The target is a ThiS family protein from Thalassoglobus.

Target sequence: MPQIKVEFFGVPRLKAKVPFTHVEAGNVTEMLNALVREVPEFTQACVDEGQLSSECLLSINGVQFTRDVSTPLREGDEVLILSADVGG

Starting antibody Fv, numbered sequentially along each chain: VH: DVQLVESGGGLVQPGGSLRLSCTVSGISISDYSMTWVRQAPGKGLEYIGYISSIDRTNYADSVKGRFTISKDTSKNTVYLQMNSLRAEDTAVYYCARKDYDSLGLDLWGQGTLVTVSS VL: DIQMTQSPSTLSASVGDRVTITCQSSQNIYSGSLLSWYQQKPGKAPKLLIYWASRLQSGVPSRFSGSGSGTEFTLTISSLQPDDFATYYCAGLDAGMRSTFGQGTKLEIK

Predicted structure:
């Protein structure tokens, strides 16, 4: 299983109560499931049935913002989870 | 209460090197992304690079390969190592904290002047 | 990379005027790249005014407001005060957390 670095900003950071964590996951869905154990208050607030809240965004390796939970992940990938501006 | 203080600026010849320091008090640099921004005399702001809480670095294309950002958490200090300096690197260099909530640069130092001249 | 273009480059106005400064990005910001506004006075470091396009930073007077989405953003000062004569910069934040500043708008007393 790939080890993934996850860094939190905005509301995700406030809920996670840590700057970052590490999880093993092969895609974003598996990453969100693994975060239930590591940062339960984040997942309670920001994840519903394997889906990321519309108020959150992901950035994978700094390439582009996404919400696609099927996105594959590889060893050493860096995922940023941050607040989205839903009004914009 | 929170202060960022840049130092290490001065006059240097083209091709030379300088190391700038940003000493931080009142917050831990381990918790934030720390950013360098420069401003040439009479010009606008130019992003230089950052070092994140997980030690990820990023650099503007104009300095990539010549500048390196590092930190010493025991001294709560961020460094900008500048090599192969050019006349166009002449600027006031600021360090700034990226707030993890707003993602804005909400705390800035006073800047330190670097002059690259023969 | 995102390019940020501000207009006008220079703006002359009187105390009490309503002024608007525009920032245009080469890419859609609302897809996750964030926009901020900064004020800078000569010889001083920049000061954050607005983040997330429209949210007011703590301690900033309510006469400042931001709006916009997508590729076009505005900073408005509803009733210009003497303390507001300065240079203003927008900055966009991309998915790599890299900042890109606009060229700046110098707001001068008429």
């Amino acid at each position: 299983m790939p080890q993934i670095k996850v860094e939190f900003f905005g509301v995700p950071r406030l809920k996670a109560k840590v700057p970052f964590t590490h999880v093993e996951a092969g895609n974003v869905t598996e990453m969100l499931n693994a975060l239930v154990r590591e940062v339960p208050e984040f997942t309670q607030a920001c994840v519903d049935e394997g889906q990321l809240s519309s108020e959150c965004l992901l950035s994978i390796n700094g390439v582009q913002f996404t919400r696609d939970v099927s996105t594959p992940l590889r060893e050493g990938d860096e995922v940023l989870i941050l607040s989205a501006d839903v009004g914009g | 209460d929170v202060q960022l203080v840049e130092s290490g600026g001065g006059l240097v010849q083209p091709g030379g090197s300088l190391r700038l320091s940003c000493t931080v008090s009142g917050i831990s640099i381990s918790d934030y992304s720390m950013t360098w921004v420069r401003q040439a005399p009479g010009k606008g702001l130019e992003y230089i690079g950052y070092i994140s809480s997980i030690d990820r670095t990023n650099y503007a294309d104009s300095v990539k390969g010549r500048f390196t950002i590092s930190k010493d958490t025991s001294k709560n200090t961020v460094y900008l190592q500048m090599n192969s300096l050019r006349a166009e690197d002449t600027a006031v260099y600021y360090c700034a904290r990226k707030d993890y909530d707003s993602l804005g640069l909400d705390l800035w130092g006073q800047g330190t002047l670097v002059t690259v001249s023969s | 990379d995102i390019q940020m273009t501000q207009s006008p480059s220079t703006l002359s106005a009187s105390v009490g005027d309503r002024v608007t400064i525009t920032c245009q990005s080469s890419q859609n910001i609302y897809s996750g790249s964030l926009l901020s506004w900064y004020q800078q006075k000569p010889g001083k470091a920049p000061k954050l005014l607005i983040y997330w396009a429209s949210r007011l930073q703590s301690g900033v007077p309510s006469r400042f407001s931001g709006s916009g989405s997508g590729t076009e953003f505005t900073l408005t000062i509803s009733s210009l005060q003497p303390d507001d004569f300065a240079t203003y910069y927008c900055a966009g934040l991309d998915a790599g957390m890299r900042s890109t500043f606009g060229q700046g708008t110098k707001l001068e007393i008429k």

Every structure and outcome described here is a computed prediction, not a measurement.

## Candidate 1: heavy-chain D101F

Heavy-chain Asp101, in CDR-H3, only grazes target Gly10 and Leu14. With D101F, predicted binding is much weaker than for the starting baseline. The phenylalanine finds no steady partner, the pose shifts, and heavy-chain Asp31 loses its backbone hydrogen bond to target Arg13. The ring may disturb how the loop sits.

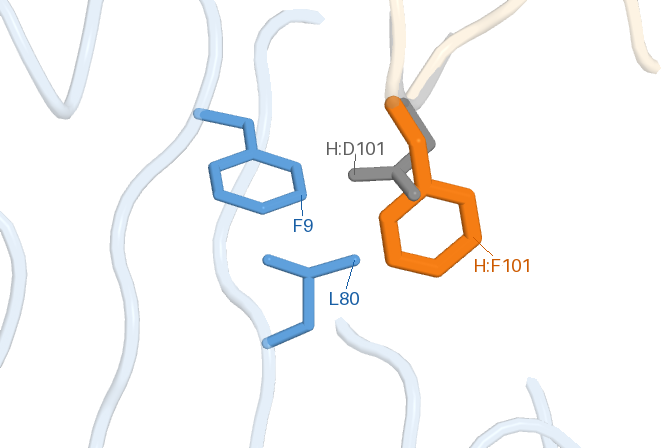
Heavy-chain D101F near target Phe9 and Leu80, old binder laid onto the new pose, with the old side chain gray, the new one orange and target residues blue. These views use one predicted model apiece and draw its polar contacts as dashes; the text goes by what most predictions agree on, which may be fewer bonds.

## Candidate 2: light-chain G32N

Light-chain Gly32, in CDR-L1, has no steady target contact. G32N ranks better and joins the baseline. The asparagine rests against target Asp85, and neighboring light-chain Ser31 gains a hydrogen bond to the Asp85 backbone. A small polar side chain probably helps settle CDR-L1 against this target loop.

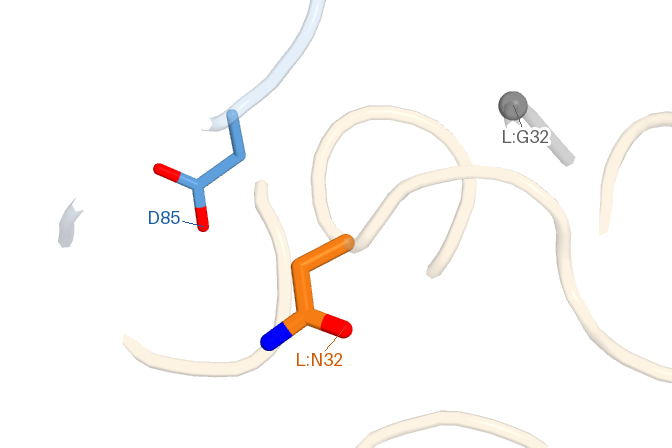
Light-chain G32N beside target Asp85, old binder overlaid on the new pose.

## Candidate 3: heavy-chain L103Y

L103Y replaces a CDR-H3 leucine that packs against target Phe9. By the model, this candidate is far less likely to bind, and the baseline stays. No reliable pose emerges, so there are no contacts to explain why tyrosine fares poorly in this background.

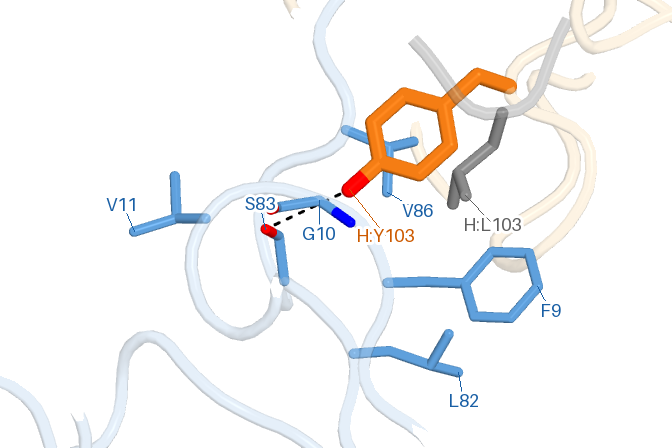
Heavy-chain L103Y with target Phe9, Gly10, Leu82 and Ser83.

## Candidate 4: light-chain D94Y

Light-chain Asp94, in CDR-L3, brushes target Phe65. D94Y scores far below the baseline and is dropped. The tyrosine makes equally little contact with Phe65, leaving the size of the loss unexplained.

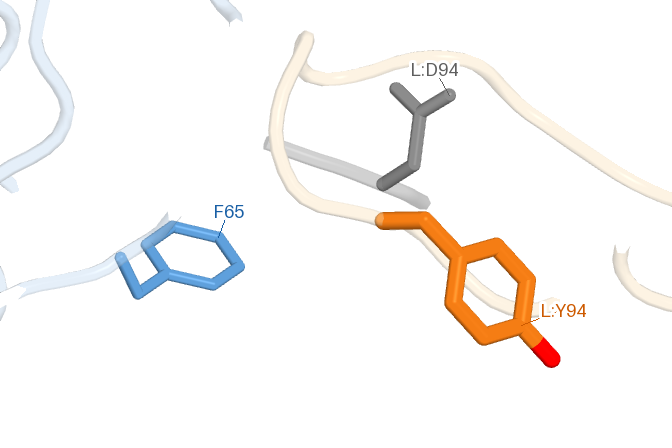
Light-chain D94Y near target Phe65.

## Candidate 5: heavy-chain R56Y

In CDR-H2, heavy-chain Arg56 forms a salt bridge with target Glu78 and a hydrogen bond to the target Asn61 backbone. R56Y is predicted to destabilize the complex greatly and is not kept. Tyrosine lies against Glu78 but makes neither bond, suggesting that this acidic patch favors a positive charge.

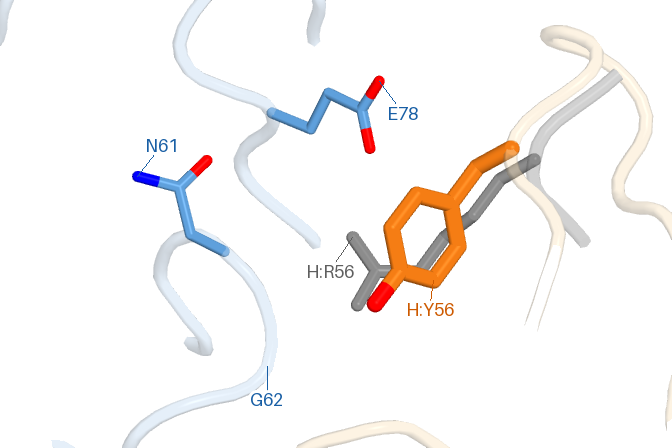
Heavy-chain R56Y with target Asn61, Gly62 and Glu78.

## Candidate 6: heavy-chain I54M and K98Q

I54M changes a CDR-H2 residue lying across target Lys5, Glu7, Phe20 and Glu78, while K98Q changes a CDR-H3 residue that skims target Phe9. Predicted binding is stronger, and both enter the baseline.

Met54 keeps the isoleucine's contacts except Glu78, and Gln98 remains marginal. Heavy-chain Ser52 gains a hydrogen bond to target Glu7, while heavy-chain Arg56 moves its salt bridge from Glu78 to Glu7 and meets target Leu80. Better pairing around Glu7 may account for the gain, but neither change can be credited alone.

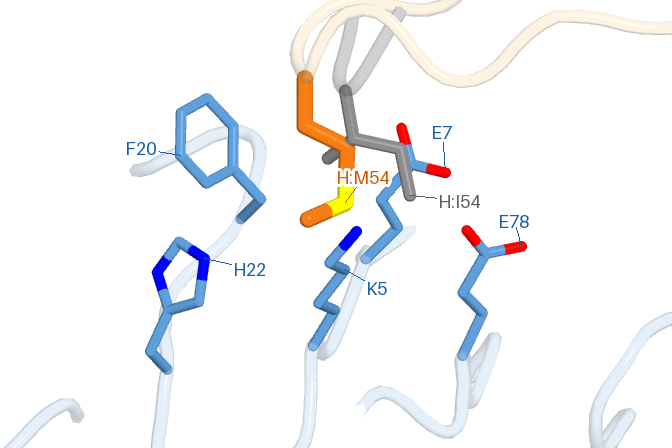
Heavy-chain I54M among target Lys5, Glu7, Phe20, His22 and Glu78.

## Candidate 7: heavy-chain S33F and Y100E

Heavy-chain Ser33, in CDR-H1, has only slight contact with target Phe9. Heavy-chain Tyr100, in CDR-H3, leans on target Arg13 and shares a backbone hydrogen bond with target Gly10. Together, S33F and Y100E rank far worse and are discarded.

Both new residues meet Phe9 and Glu100 touches Gly10, but the pose shifts. The Gly10 bond, the Arg13 contact and the bond from heavy-chain Ser52 to target Glu7 disappear. The added packing apparently cannot compensate, and either change could be responsible.

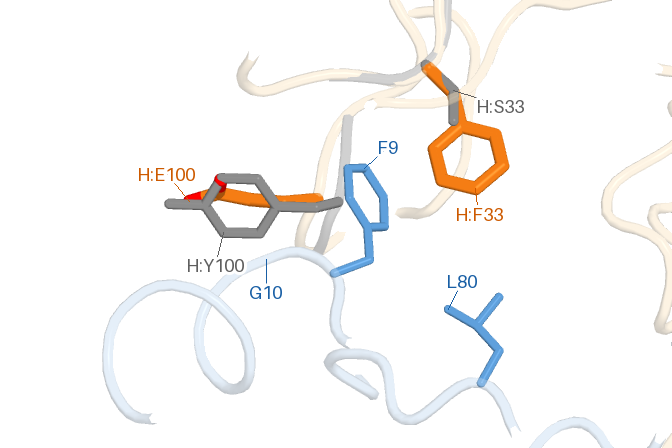
Heavy-chain Y100E and S33F with target Phe9, Gly10 and Leu80, old binder overlaid on the new pose.

## Candidate 8: heavy-chain S52V

S52V removes the CDR-H2 hydroxyl that hydrogen-bonds to target Glu7. The candidate scores well below the baseline, which stands. Valine meets target Phe9 in a shifted pose, heavy-chain Ser53 loses its own bond to Glu7, and heavy-chain Met54 leaves target Lys5 and Glu7. A branched, nonpolar group seems a poor neighbor for that carboxylate.

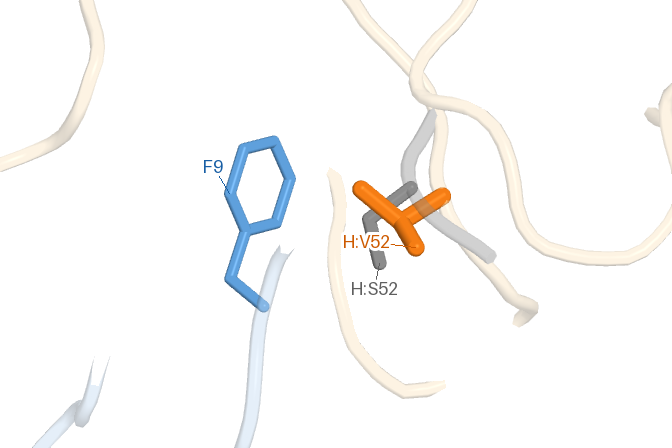
Heavy-chain S52V beside target Phe9, old binder overlaid on the new pose.

## Candidate 9: heavy-chain S52D

S52D puts aspartate in place of the same serine, bonded to target Glu7. The model finds binding much less likely, so serine stays. The pose is too uncertain to read, though repulsion between the aspartate and Glu7 is a plausible cause.

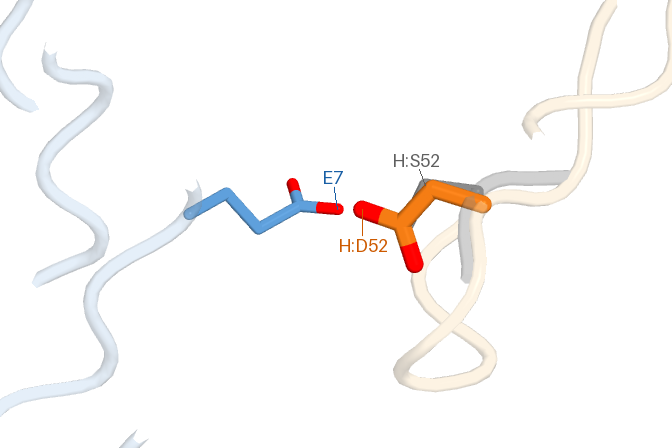
Heavy-chain S52D near target Glu7, the variant laid onto the earlier design's pose.

## Candidate 10: heavy-chain L103Y

L103Y again replaces the leucine against target Phe9, now with heavy-chain Met54 and Gln98 present. It is predicted to stabilize the complex and is carried forward.

Tyrosine spans target Phe9, Gly10, Leu82 and Ser83 and hydrogen-bonds to the Ser83 backbone. Heavy-chain Gln98 and Tyr100 also close onto Phe9, although heavy-chain Ser52 loses its bond to target Glu7. A ring with a polar tip appears to suit this site. Since only I54M and K98Q separate this candidate from candidate 3, one or both presumably let it fit.

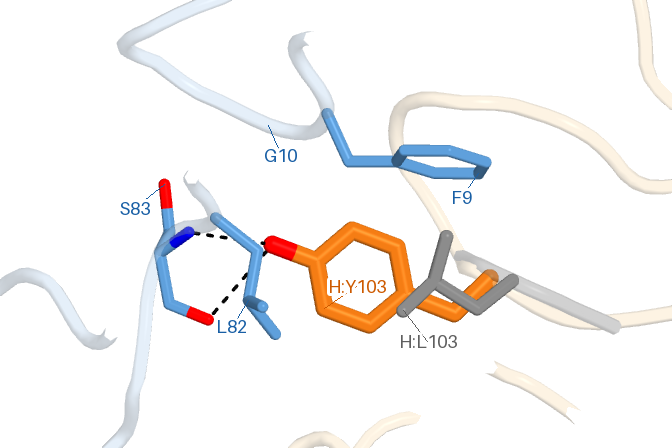
Heavy-chain L103Y with target Phe9, Gly10, Leu82 and Ser83.

## Candidate 11: heavy-chain S53E

Heavy-chain Ser53, in CDR-H2, hydrogen-bonds to target Glu7. With S53E, predicted binding is far weaker, and the change is left out. Glutamate forms a salt bridge with target Arg13 instead, while heavy-chain Met54 and Arg56 lose their packing against target Glu78. The new ion pair probably comes at the cost of CDR-H2's fit along the acidic patch.

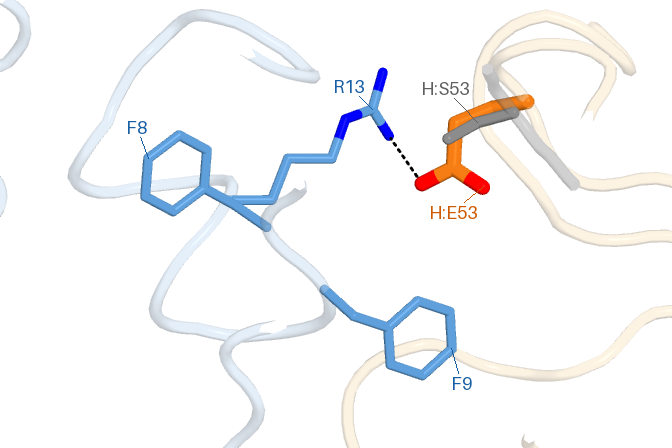
Heavy-chain S53E with target Phe8, Phe9 and Arg13, old binder overlaid on the new pose.

## Candidate 12: light-chain S33K

Light-chain Ser33, in CDR-L1, hydrogen-bonds to the backbone of target Ser83. S33K ranks worse and is set aside. Lysine loses that bond and hardly reaches target Asp85, while light-chain Ser31 loses its hold on target Ala84 and Asp85. This close approach to the backbone likely needs a short side chain.

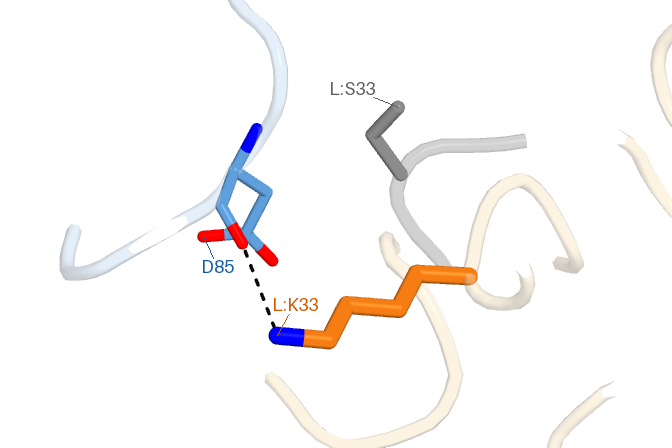
Light-chain S33K near target Asp85, old binder overlaid on the new pose.

## Candidate 13: heavy-chain S33W

Heavy-chain Ser33 sits at the fringe of target Glu7 and Phe9. S33W is more likely to bind, by the model, and becomes the baseline. Tryptophan covers target Glu7, Phe9 and Leu80 and hydrogen-bonds to Glu7. Heavy-chain Ser52 regains its Glu7 bond, and heavy-chain Met54 trades target Glu78 for His22. The indole probably suits this boundary by offering both a nonpolar face and an NH donor, which phenylalanine lacks.

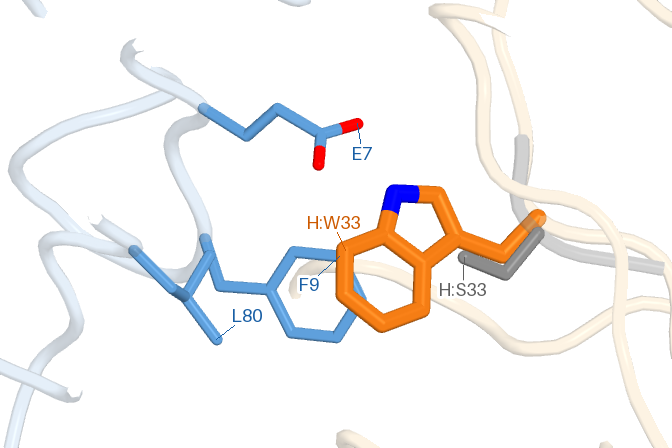
Heavy-chain S33W with target Glu7, Phe9 and Leu80.

## Candidate 14: heavy-chain D99Y and light-chain L34F

Heavy-chain D99Y alters a CDR-H3 residue that grazes target Phe9, and light-chain L34F a CDR-L1 residue resting on target Phe65. The pair scores about level with the baseline and is not adopted. Tyr99 stays peripheral, whereas Phe34 extends to target Leu57, Leu82 and Ala84. Lost packing by light-chain Ser31 and Ala95 may offset that wider coverage.

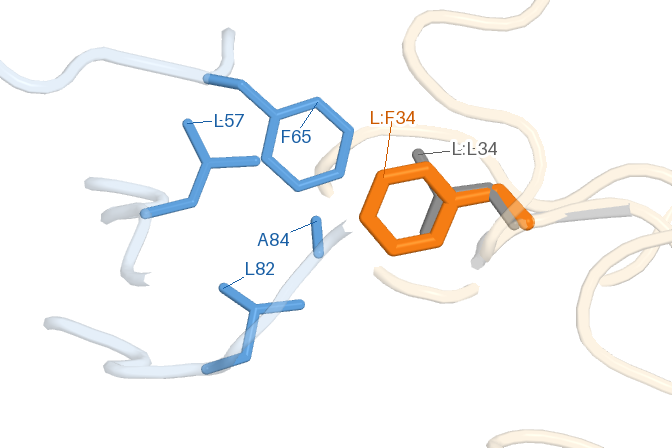
Light-chain L34F among target Leu57, Phe65, Leu82 and Ala84.

## Candidate 15: heavy-chain S52K and light-chain Y30K

Heavy-chain S52K replaces the serine bonded to target Glu7, and light-chain Y30K a CDR-L1 ring lying on target Leu57 and Phe65. Predicted binding is essentially unchanged, so the baseline holds.

Lys30 keeps the tyrosine's partners. Lys52 forms salt bridges with target Glu7 and Glu78, but heavy-chain Ser53 and Arg56 lose their bonds to Glu7. The lysine seems to displace existing partners more than add to them.

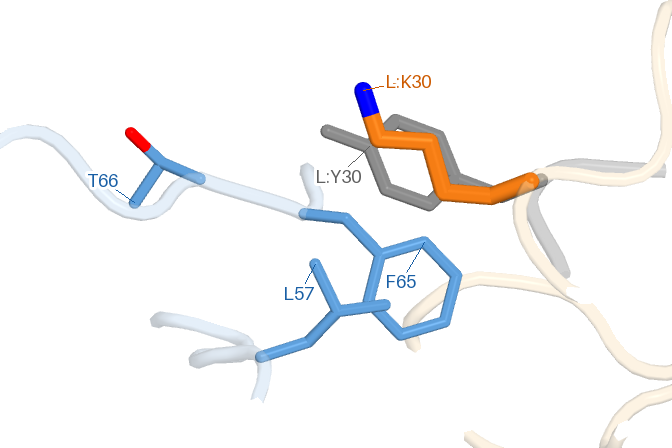
Light-chain Y30K with target Leu57, Phe65 and Thr66.

## Candidate 16: heavy-chain Y100N

Heavy-chain Tyr100 now packs against target Phe9 and Arg13, with its backbone bonded to target Gly10. Y100N is predicted to destabilize the complex, and tyrosine is retained. Asparagine preserves the Gly10 bond and Arg13 contact but misses Phe9, and heavy-chain Ser53 releases target Glu7. The ring likely contributes packing that a small amide cannot.

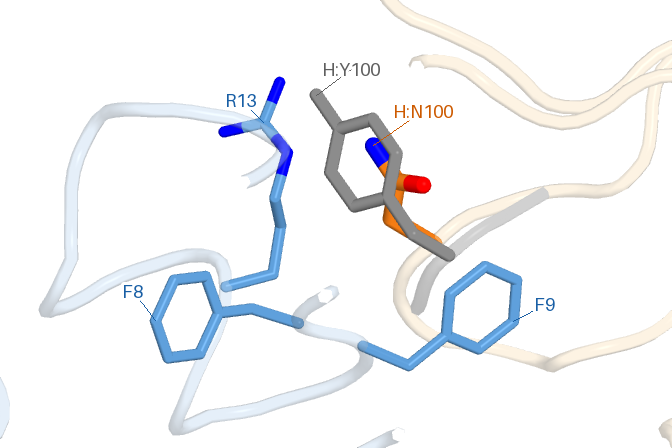
Heavy-chain Y100N with target Phe8, Phe9 and Arg13.

## Candidate 17: heavy-chain D99F

D99F, made alone, replaces the heavy-chain aspartate that skims target Phe9. It ranks about the same as the baseline and is not taken up. Phenylalanine hardly engages Phe9 either, suggesting that this side chain lies mostly outside the interface.

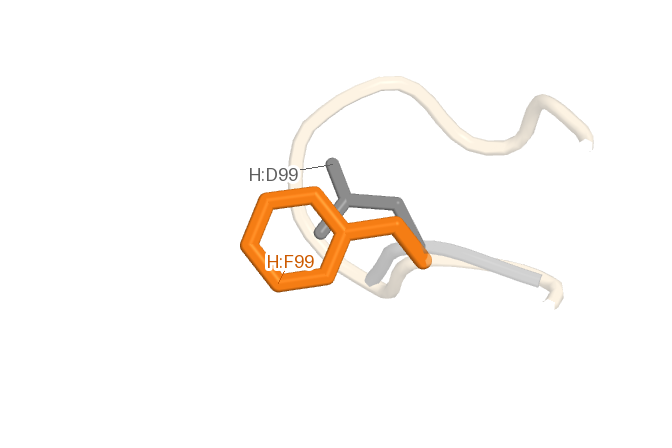
Heavy-chain D99F, with no target residue close enough to be drawn.

## Best design

Candidate 13 is the best overall, carrying light-chain G32N and heavy-chain S33W, I54M, K98Q and L103Y. It ranks far better than the start, and its interface is predicted with confidence.

Final sequence: VH: DVQLVESGGGLVQPGGSLRLSCTVSGISISDYWMTWVRQAPGKGLEYIGYISSMDRTNYADSVKGRFTISKDTSKNTVYLQMNSLRAEDTAVYYCARQDYDSYGLDLWGQGTLVTVSS VL: DIQMTQSPSTLSASVGDRVTITCQSSQNIYSNSLLSWYQQKPGKAPKLLIYWASRLQSGVPSRFSGSGSGTEFTLTISSLQPDDFATYYCAGLDAGMRSTFGQGTKLEIK

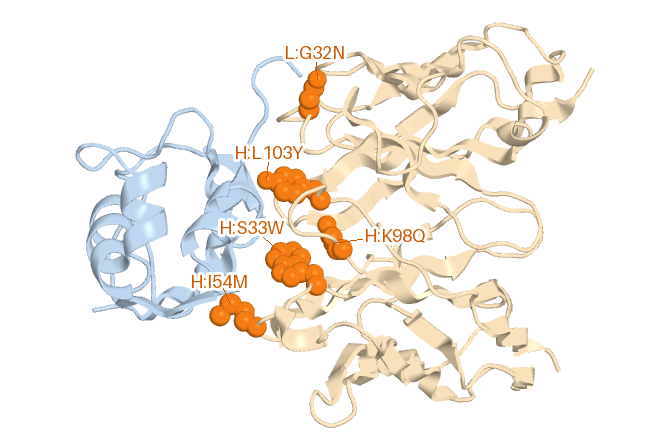
The whole final complex, target pale blue and binder pale orange, with side chains that differ from the start as orange spheres.

## What the predictions favor

Around target Phe9, the predictions favor heavy-chain aromatics that also make polar bonds: Trp33 to target Glu7, Tyr103 to the target Ser83 backbone, and Tyr100 through its own backbone to target Gly10. Tyr103 helps only with heavy-chain Met54 and Gln98 in place.

Target Glu7 and Glu78 favor hydrogen-bond donors and positive charge, supplied by heavy-chain Ser52, Ser53 and Arg56, with Met54 covering the adjacent strands. Target Ser83 to Asp85 suits small polar residues at light-chain 31 to 33. Light-chain Tyr30, Leu34 and Ala95 cover target Phe65, and light-chain Met97 meets target Phe9, Leu80 and Leu82.

The predictions argue against acids at heavy-chain 52 or 53, valine at 52, giving up Arg56 or Tyr100, and lysine at light-chain 33. Aromatics that gain no steady contact are neutral at heavy-chain 99 and costly at heavy-chain 101 and light-chain 94.